# Designing a minibinder for a BlaI/MecI/CopY family regulator

A methionine at the very tip of the target's chain marks one edge of our site, which continues along the opening helix and across a largely hydrophobic patch. The target is a BlaI/MecI/CopY family transcriptional regulator from Lactobacillales, possibly one domain of it, and the binder has 65 residues. Every structure and binding outcome here is computed, and nothing has been measured.

Target sequence: MSAEESTKKAQDILSLYNILKEKVIPNLNSVSGIQFLDFIFSAPIFKAEQVSENLKISKRTTYTLLNKLIDKGYLSTDNAQRNKTYYCPQLLSIVQ

Starting binder: SEEERLKRLLRGYRLAIRYLNGLPEVMRMIPGGHRSPVYRRILRDIRRYRRAAREAEEAIREARQ

The binder's first helix lies against the target's Ala10, Leu14, Phe41 and Val95, among others, while its second helix meets the target's Met1, Ser6 and Lys9. Each step makes one substitution in the best design so far.

## Step 1: tyrosine 19 to leucine

Problem: Is the binder predicted to bind better with tyrosine 19 changed to leucine?

Solution: No, far worse. Tyr19, on the binder's first helix, nestles among the target's Phe41, Pro44, Leu91, Leu92 and Val95. Leucine is also hydrophobic, yet it yields no reliable pose, leaving no new contacts to explain the loss. We keep tyrosine.

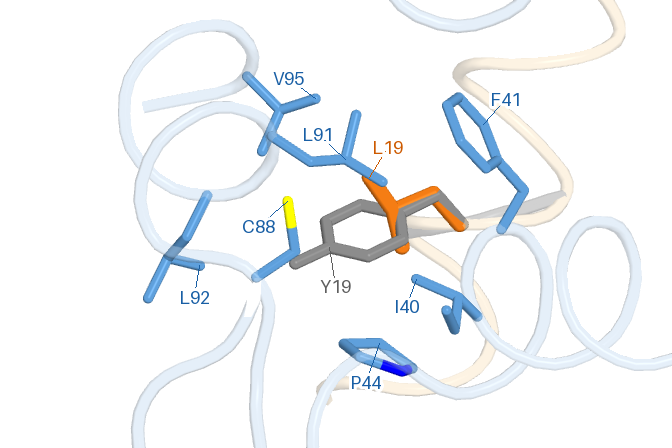
Tyrosine 19 to leucine, laid onto the earlier pose near the target's Phe41, Pro44 and Leu91, with the old side chain gray, the new one orange and target residues blue. In every panel, a dashed line is a polar contact in that particular model; the text follows the consensus of the predictions, so the two can differ.

## Step 2: alanine 52 to glutamine

Problem: What is the expected effect of alanine 52 to glutamine on binding?

Solution: It is expected to enhance binding. Ala52, on the binder's second helix, has no lasting contact with the target. Glutamine hydrogen bonds to the target's Ser6, so its longer, polar side chain probably bridges a gap that a methyl group cannot. We carry Gln52 forward.

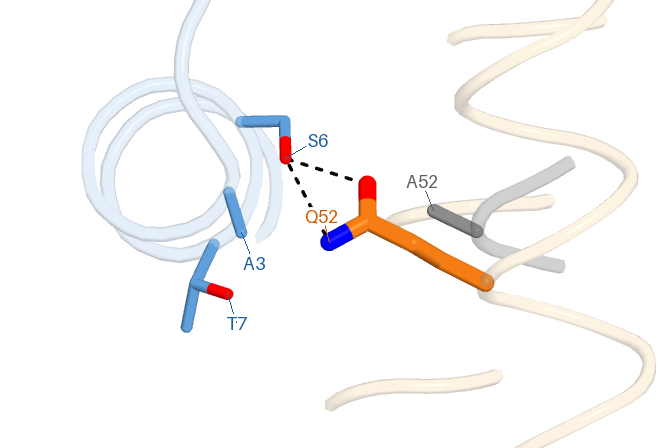
Alanine 52 to glutamine, with the target's Ala3, Ser6 and Thr7.

## Step 3: leucine 20 to histidine

Problem: Is the predicted effect of leucine 20 to histidine on affinity positive, negative or null?

Solution: Strongly positive. Both side chains rest on the target's Val95, and the gains lie elsewhere along the first helix. The binder's Arg8 adds a backbone hydrogen bond with the target's Gln11, while binder residues Tyr13 and Ala16 now pack against the target's Thr7 and Ala10, respectively. Histidine may let the helix seat better. His20 joins Gln52 in the best design so far.

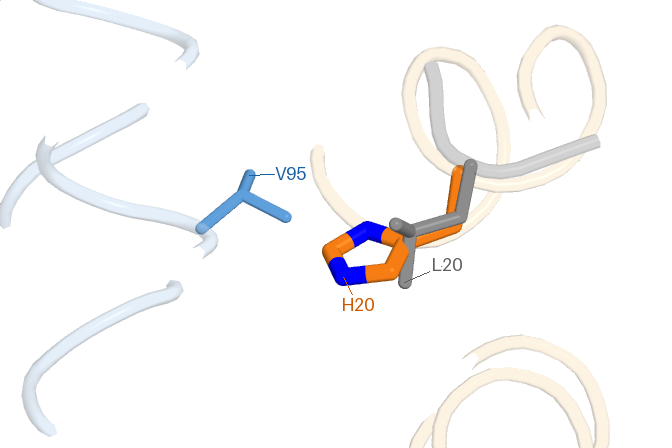
Leucine 20 to histidine, with the target's Val95.

## Step 4: arginine 18 to glycine

Problem: Does arginine 18 to glycine give a stronger predicted binder than the best design so far?

Solution: No, a roughly equivalent one. The binder's Arg18 leans on the target's Ser42, whereas glycine only grazes the target's Phe41 and Ser42. The long, charged side chain apparently contributes little. Without a gain, arginine stays.

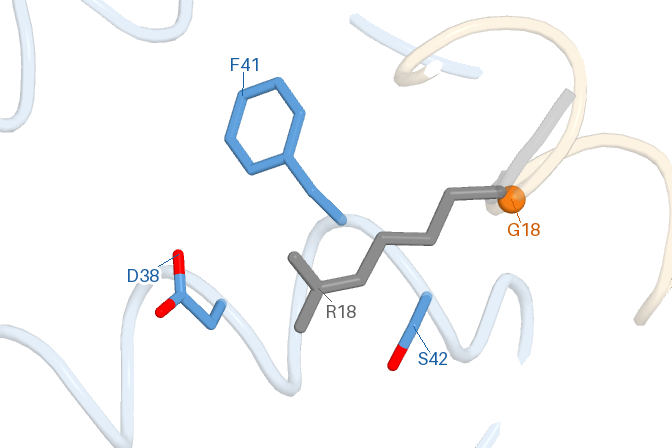
Arginine 18 to glycine, with the target's Asp38, Phe41 and Ser42.

## Step 5: arginine 48 to glutamine

Problem: Is arginine 48 to glutamine a predicted improvement?

Solution: No, it is a large setback. From the second helix, the binder's Arg48 hydrogen bonds to the backbone of the target's Met1 and packs against Met1 and Ser6. Glutamine, perhaps too short, keeps only the Met1 packing. Binder residues Arg8, Ala16 and Tyr49 also lose contacts, so we keep arginine.

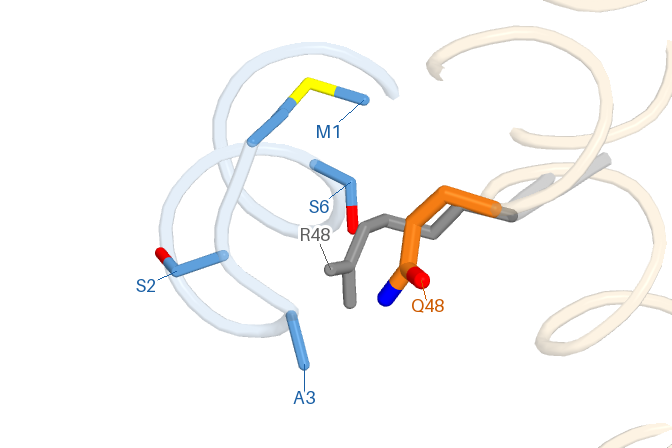
Arginine 48 to glutamine, with the target's Met1 and Ser6.

## Step 6: lysine 7 to glutamine

Problem: Does the modelled binding improve with lysine 7 to glutamine?

Solution: No, it is about the same. Neither residue at this first-helix position holds on to the target, which probably explains why the charge is dispensable. The binder's Arg18 picks up packing against the target's Phe41, to no clear benefit. Lysine remains.

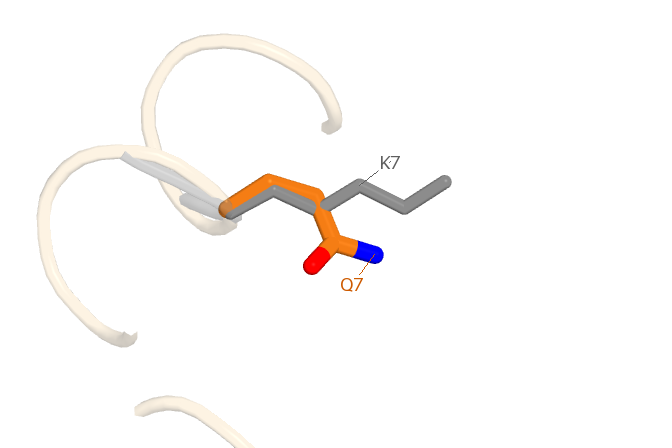
Lysine 7 to glutamine, with no target residue near enough to draw.

## Step 7: alanine 16 to lysine

Problem: What should we expect alanine 16 to lysine to do to binding?

Solution: It is expected to diminish binding greatly. The binder's Ala16 sits against the target's Ala10, and with lysine no dependable pose emerges. Two alanines in contact suggest a tight fit between helices, with little room for a long, charged side chain. We keep alanine.

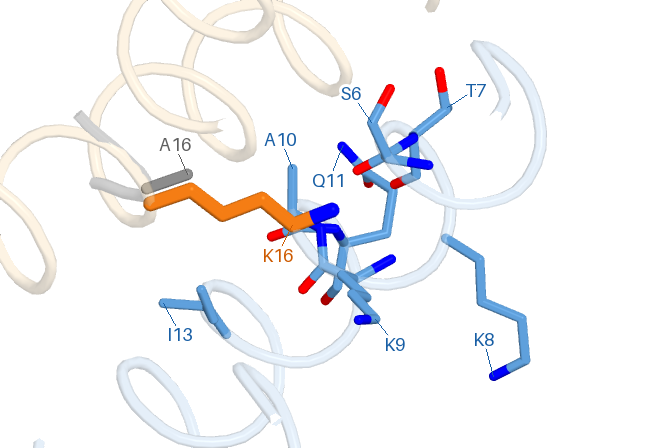
Alanine 16 to lysine, laid onto the earlier pose near the target's Ala10 and Ile13.

## Step 8: valine 26 to phenylalanine

Problem: Is the computed effect of valine 26 to phenylalanine positive, negative or null?

Solution: Negative. Both residues at this end of the binder's first helix touch Ile45 in a target loop, so the contacts do not explain the decline. The ring may add bulk without fitting any better. Valine stays.

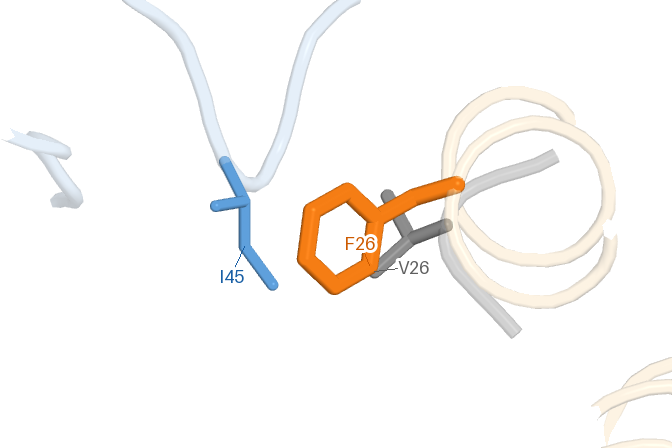
Valine 26 to phenylalanine, with the target's Ile45.

## Step 9: arginine 18 to serine

Problem: Is the arginine 18 to serine variant predicted to be a stronger binder?

Solution: No, it is about equivalent. Serine trades arginine's packing on the target's Ser42 for a hydrogen bond to the backbone of the target's Phe41, which the binder's Leu15 now also touches. As with glycine, the position seems tolerant, and a new hydrogen bond need not bring a gain. We retain arginine.

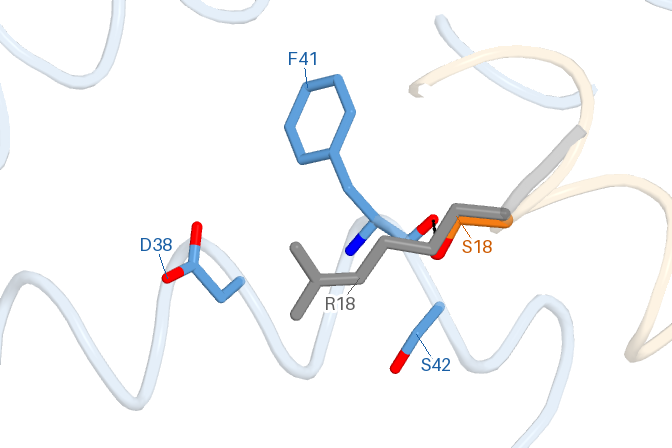
Arginine 18 to serine, with the target's Asp38, Phe41 and Ser42.

## Step 10: arginine 48 to glutamate

Problem: Does arginine 48 to glutamate improve on the best design so far?

Solution: No, the prediction is a big step backward. Glutamate touches the target's Met1 but loses the backbone hydrogen bond and the packing on the target's Ser6. Binder residues Arg8, Leu9 and Ala16 lose contacts too. Since neutral glutamine also fares badly, the likely cause is the loss of arginine's long, hydrogen-donating side chain. Arg48 stays.

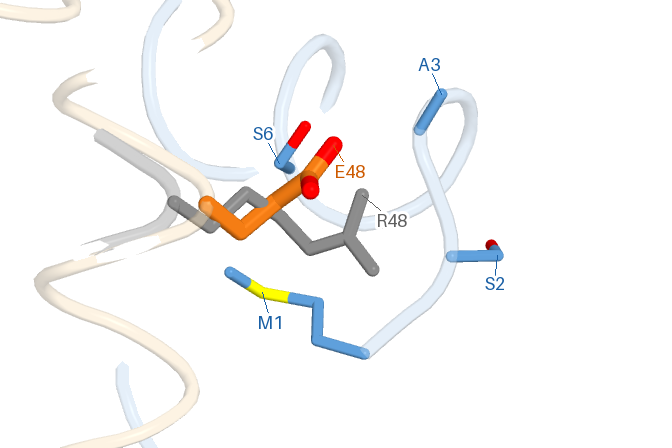
Arginine 48 to glutamate, with the target's Met1 and Ser6.

## Step 11: tyrosine 49 to leucine

Problem: Is binding predicted to be better with tyrosine 49 to leucine?

Solution: No, much worse. Tyr49, on the binder's second helix, packs against the target's Met1 and Ser6 and hydrogen bonds to the Ser6 backbone. Leucine, lacking a hydroxyl, keeps only the Ser6 packing. The binder's Asp45 gains a salt bridge with the target's Lys9, but binder residues Arg8, Leu9 and Gln52 lose contacts. We keep tyrosine.

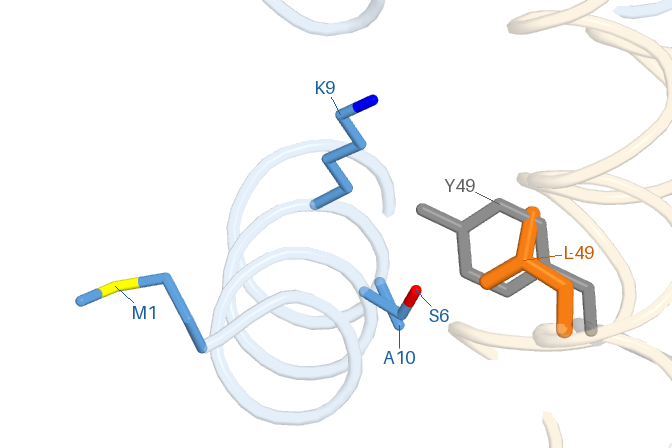
Tyrosine 49 to leucine, with the target's Met1, Ser6 and Lys9.

## Step 12: tyrosine 49 to serine

Problem: What effect on binding is expected from tyrosine 49 to serine?

Solution: It is expected to weaken binding sharply, and no convincing pose is found. Serine offers a hydroxyl, but presumably cannot carry it to the target's Ser6 backbone or cover the target's Met1 as the ring does. Tyr49 remains.

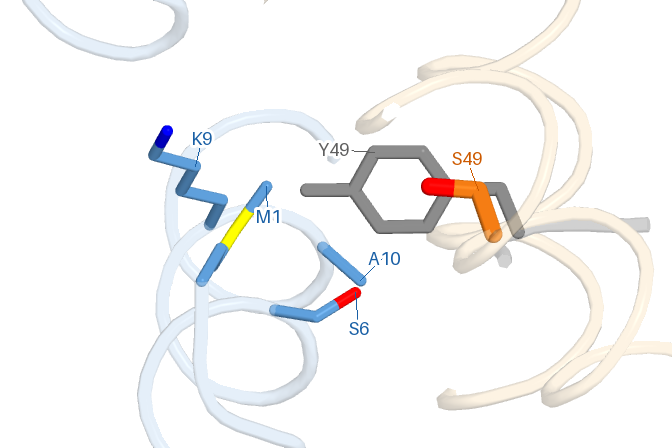
Tyrosine 49 to serine, with the target's Met1, Ser6 and Lys9.

## Step 13: arginine 11 to glutamate

Problem: Is the predicted effect of arginine 11 to glutamate on affinity positive, negative or null?

Solution: Essentially null. Both residues lie against the target's Leu14, suggesting that this first-helix contact uses the side chain's carbon stem, whatever its charge. The binder's Arg18 gains a salt bridge with the target's Asp38, without a clear payoff. Arg11 stays.

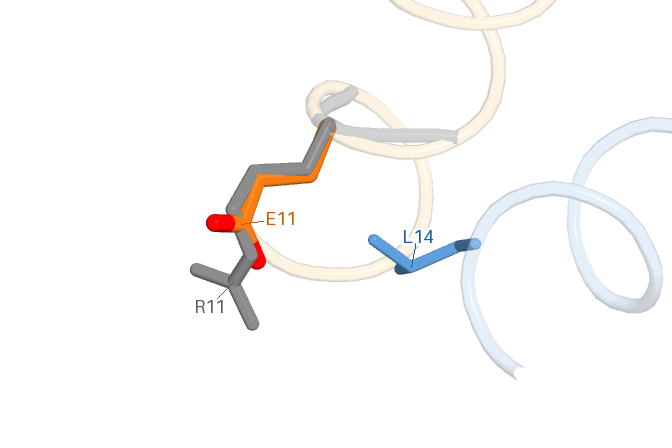
Arginine 11 to glutamate, with the target's Leu14.

## Step 14: tyrosine 19 to valine

Problem: Does tyrosine 19 to valine make a stronger binder in the prediction?

Solution: No, a comparable one. Valine still touches the target's Phe41 and Leu91, but gives up Pro44, Val95 and a backbone hydrogen bond with Phe41. The binder's Tyr49 also leaves the target's Met1, while new contacts from binder residues Arg8 and Leu15 may compensate. The ring is apparently not essential here. Why leucine fares so differently is unclear, though it is tested before Gln52 and His20 arrive. We keep tyrosine.

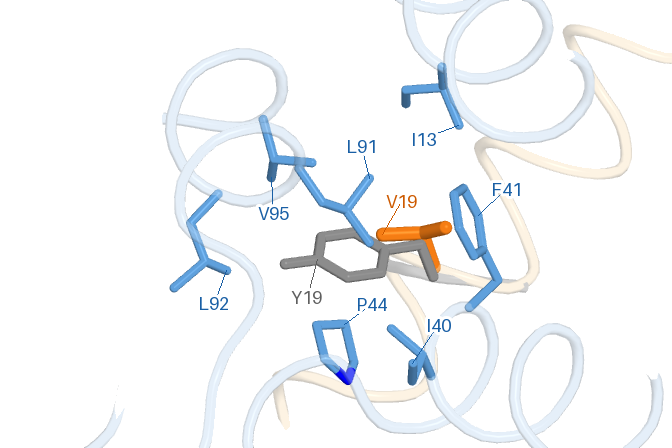
Tyrosine 19 to valine, with the target's Phe41, Pro44, Leu91 and Val95.

## Step 15: glycine 22 to histidine

Problem: Is glycine 22 to histidine an improvement in predicted binding?

Solution: No, it is a major setback. Gly22, in the binder's first helix, just brushes the target's Ser42 and Pro44. With histidine the binder shifts position, and the new side chain finds no stable partner. The original arrangement probably has no space for a ring. Glycine stays.

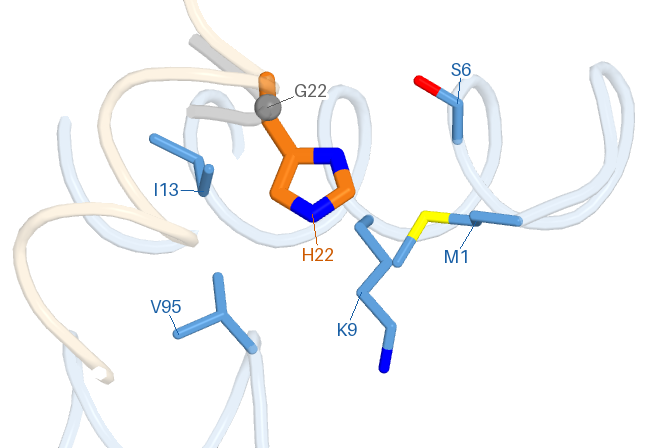
Glycine 22 to histidine, with the old binder laid onto the new pose near the target's Met1, Lys9 and Val95.

## Step 16: tyrosine 49 to valine

Problem: Is the binder expected to do better with tyrosine 49 to valine?

Solution: No, far worse, and the model settles on no trustworthy pose. Like leucine and serine, valine lacks the combination of a broad ring and a far-reaching hydroxyl that seems to suit the target's Met1 and Ser6. We keep Tyr49.

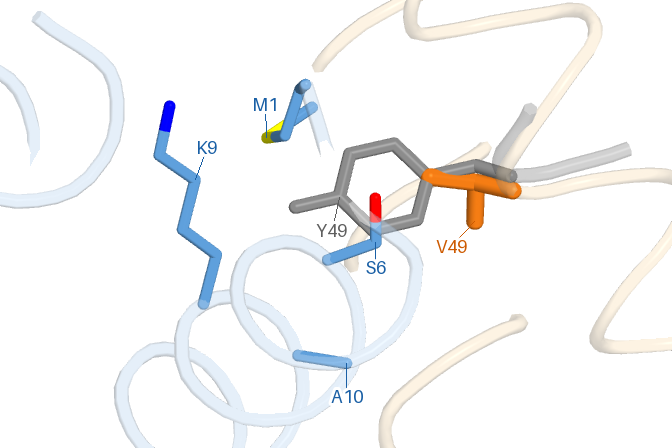
Tyrosine 49 to valine, with the target's Met1, Ser6 and Lys9.

## Step 17: aspartate 45 to tyrosine

Problem: How is aspartate 45 to tyrosine expected to affect binding?

Solution: It is expected to diminish binding greatly. Asp45, on the binder's second helix, rests against the target's Met1, whereas tyrosine makes no persistent contact. The ring may crowd this spot, although the lost charge could also matter. Aspartate stays.

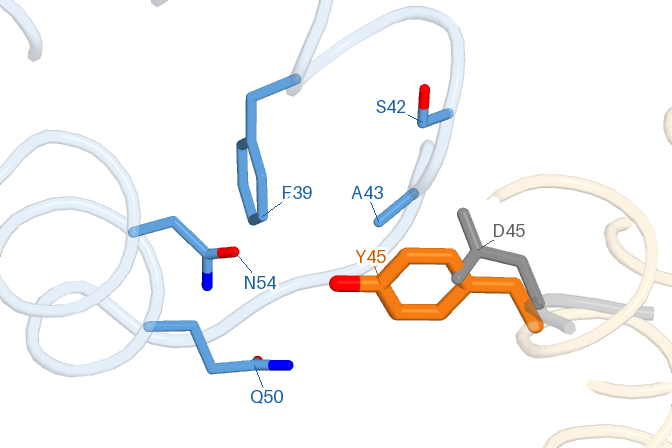
Aspartate 45 to tyrosine, with the old binder laid onto the new pose near the target's Phe39, Ser42 and Gln50.

## The resulting design

The best design overall carries alanine 52 to glutamine and leucine 20 to histidine. It is predicted to bind far better than the starting design, with a confidently modelled interface.

Final binder: SEEERLKRLLRGYRLAIRYHNGLPEVMRMIPGGHRSPVYRRILRDIRRYRRQAREAEEAIREARQ

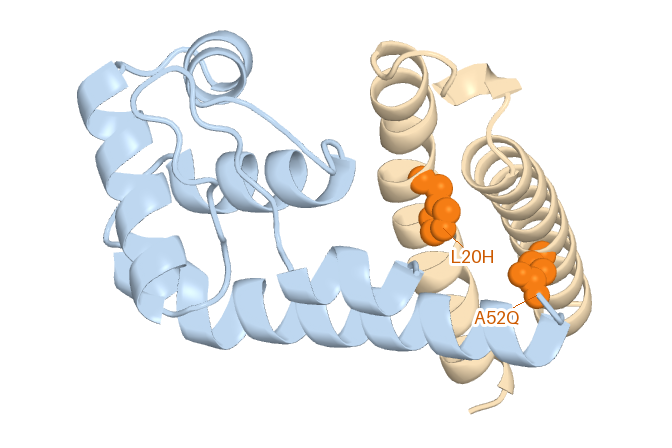
The final complex, with the target pale blue, the binder pale orange and the substituted side chains as orange spheres.

## What this target wants from a binder

Around the target's Met1 and Ser6, the predictions favor long side chains that form hydrogen bonds: the binder's Arg48, Tyr49 and Gln52, the last also reaching the target's Ala3 and Thr7. They disfavor shortening binder residues 48 or 49, or replacing the neighboring Asp45 with tyrosine.

Along the binder's first helix, they favor histidine at 20 against the target's Val95, and tyrosine at 19, with valine tolerated, against the target's Phe41 and Leu91. Binder positions 16, 22 and 26 do best with the compact alanine, glycine and valine, so added bulk there is best avoided. Binder positions 7, 11 and 18 accept the changes tried, but none brings a predicted gain.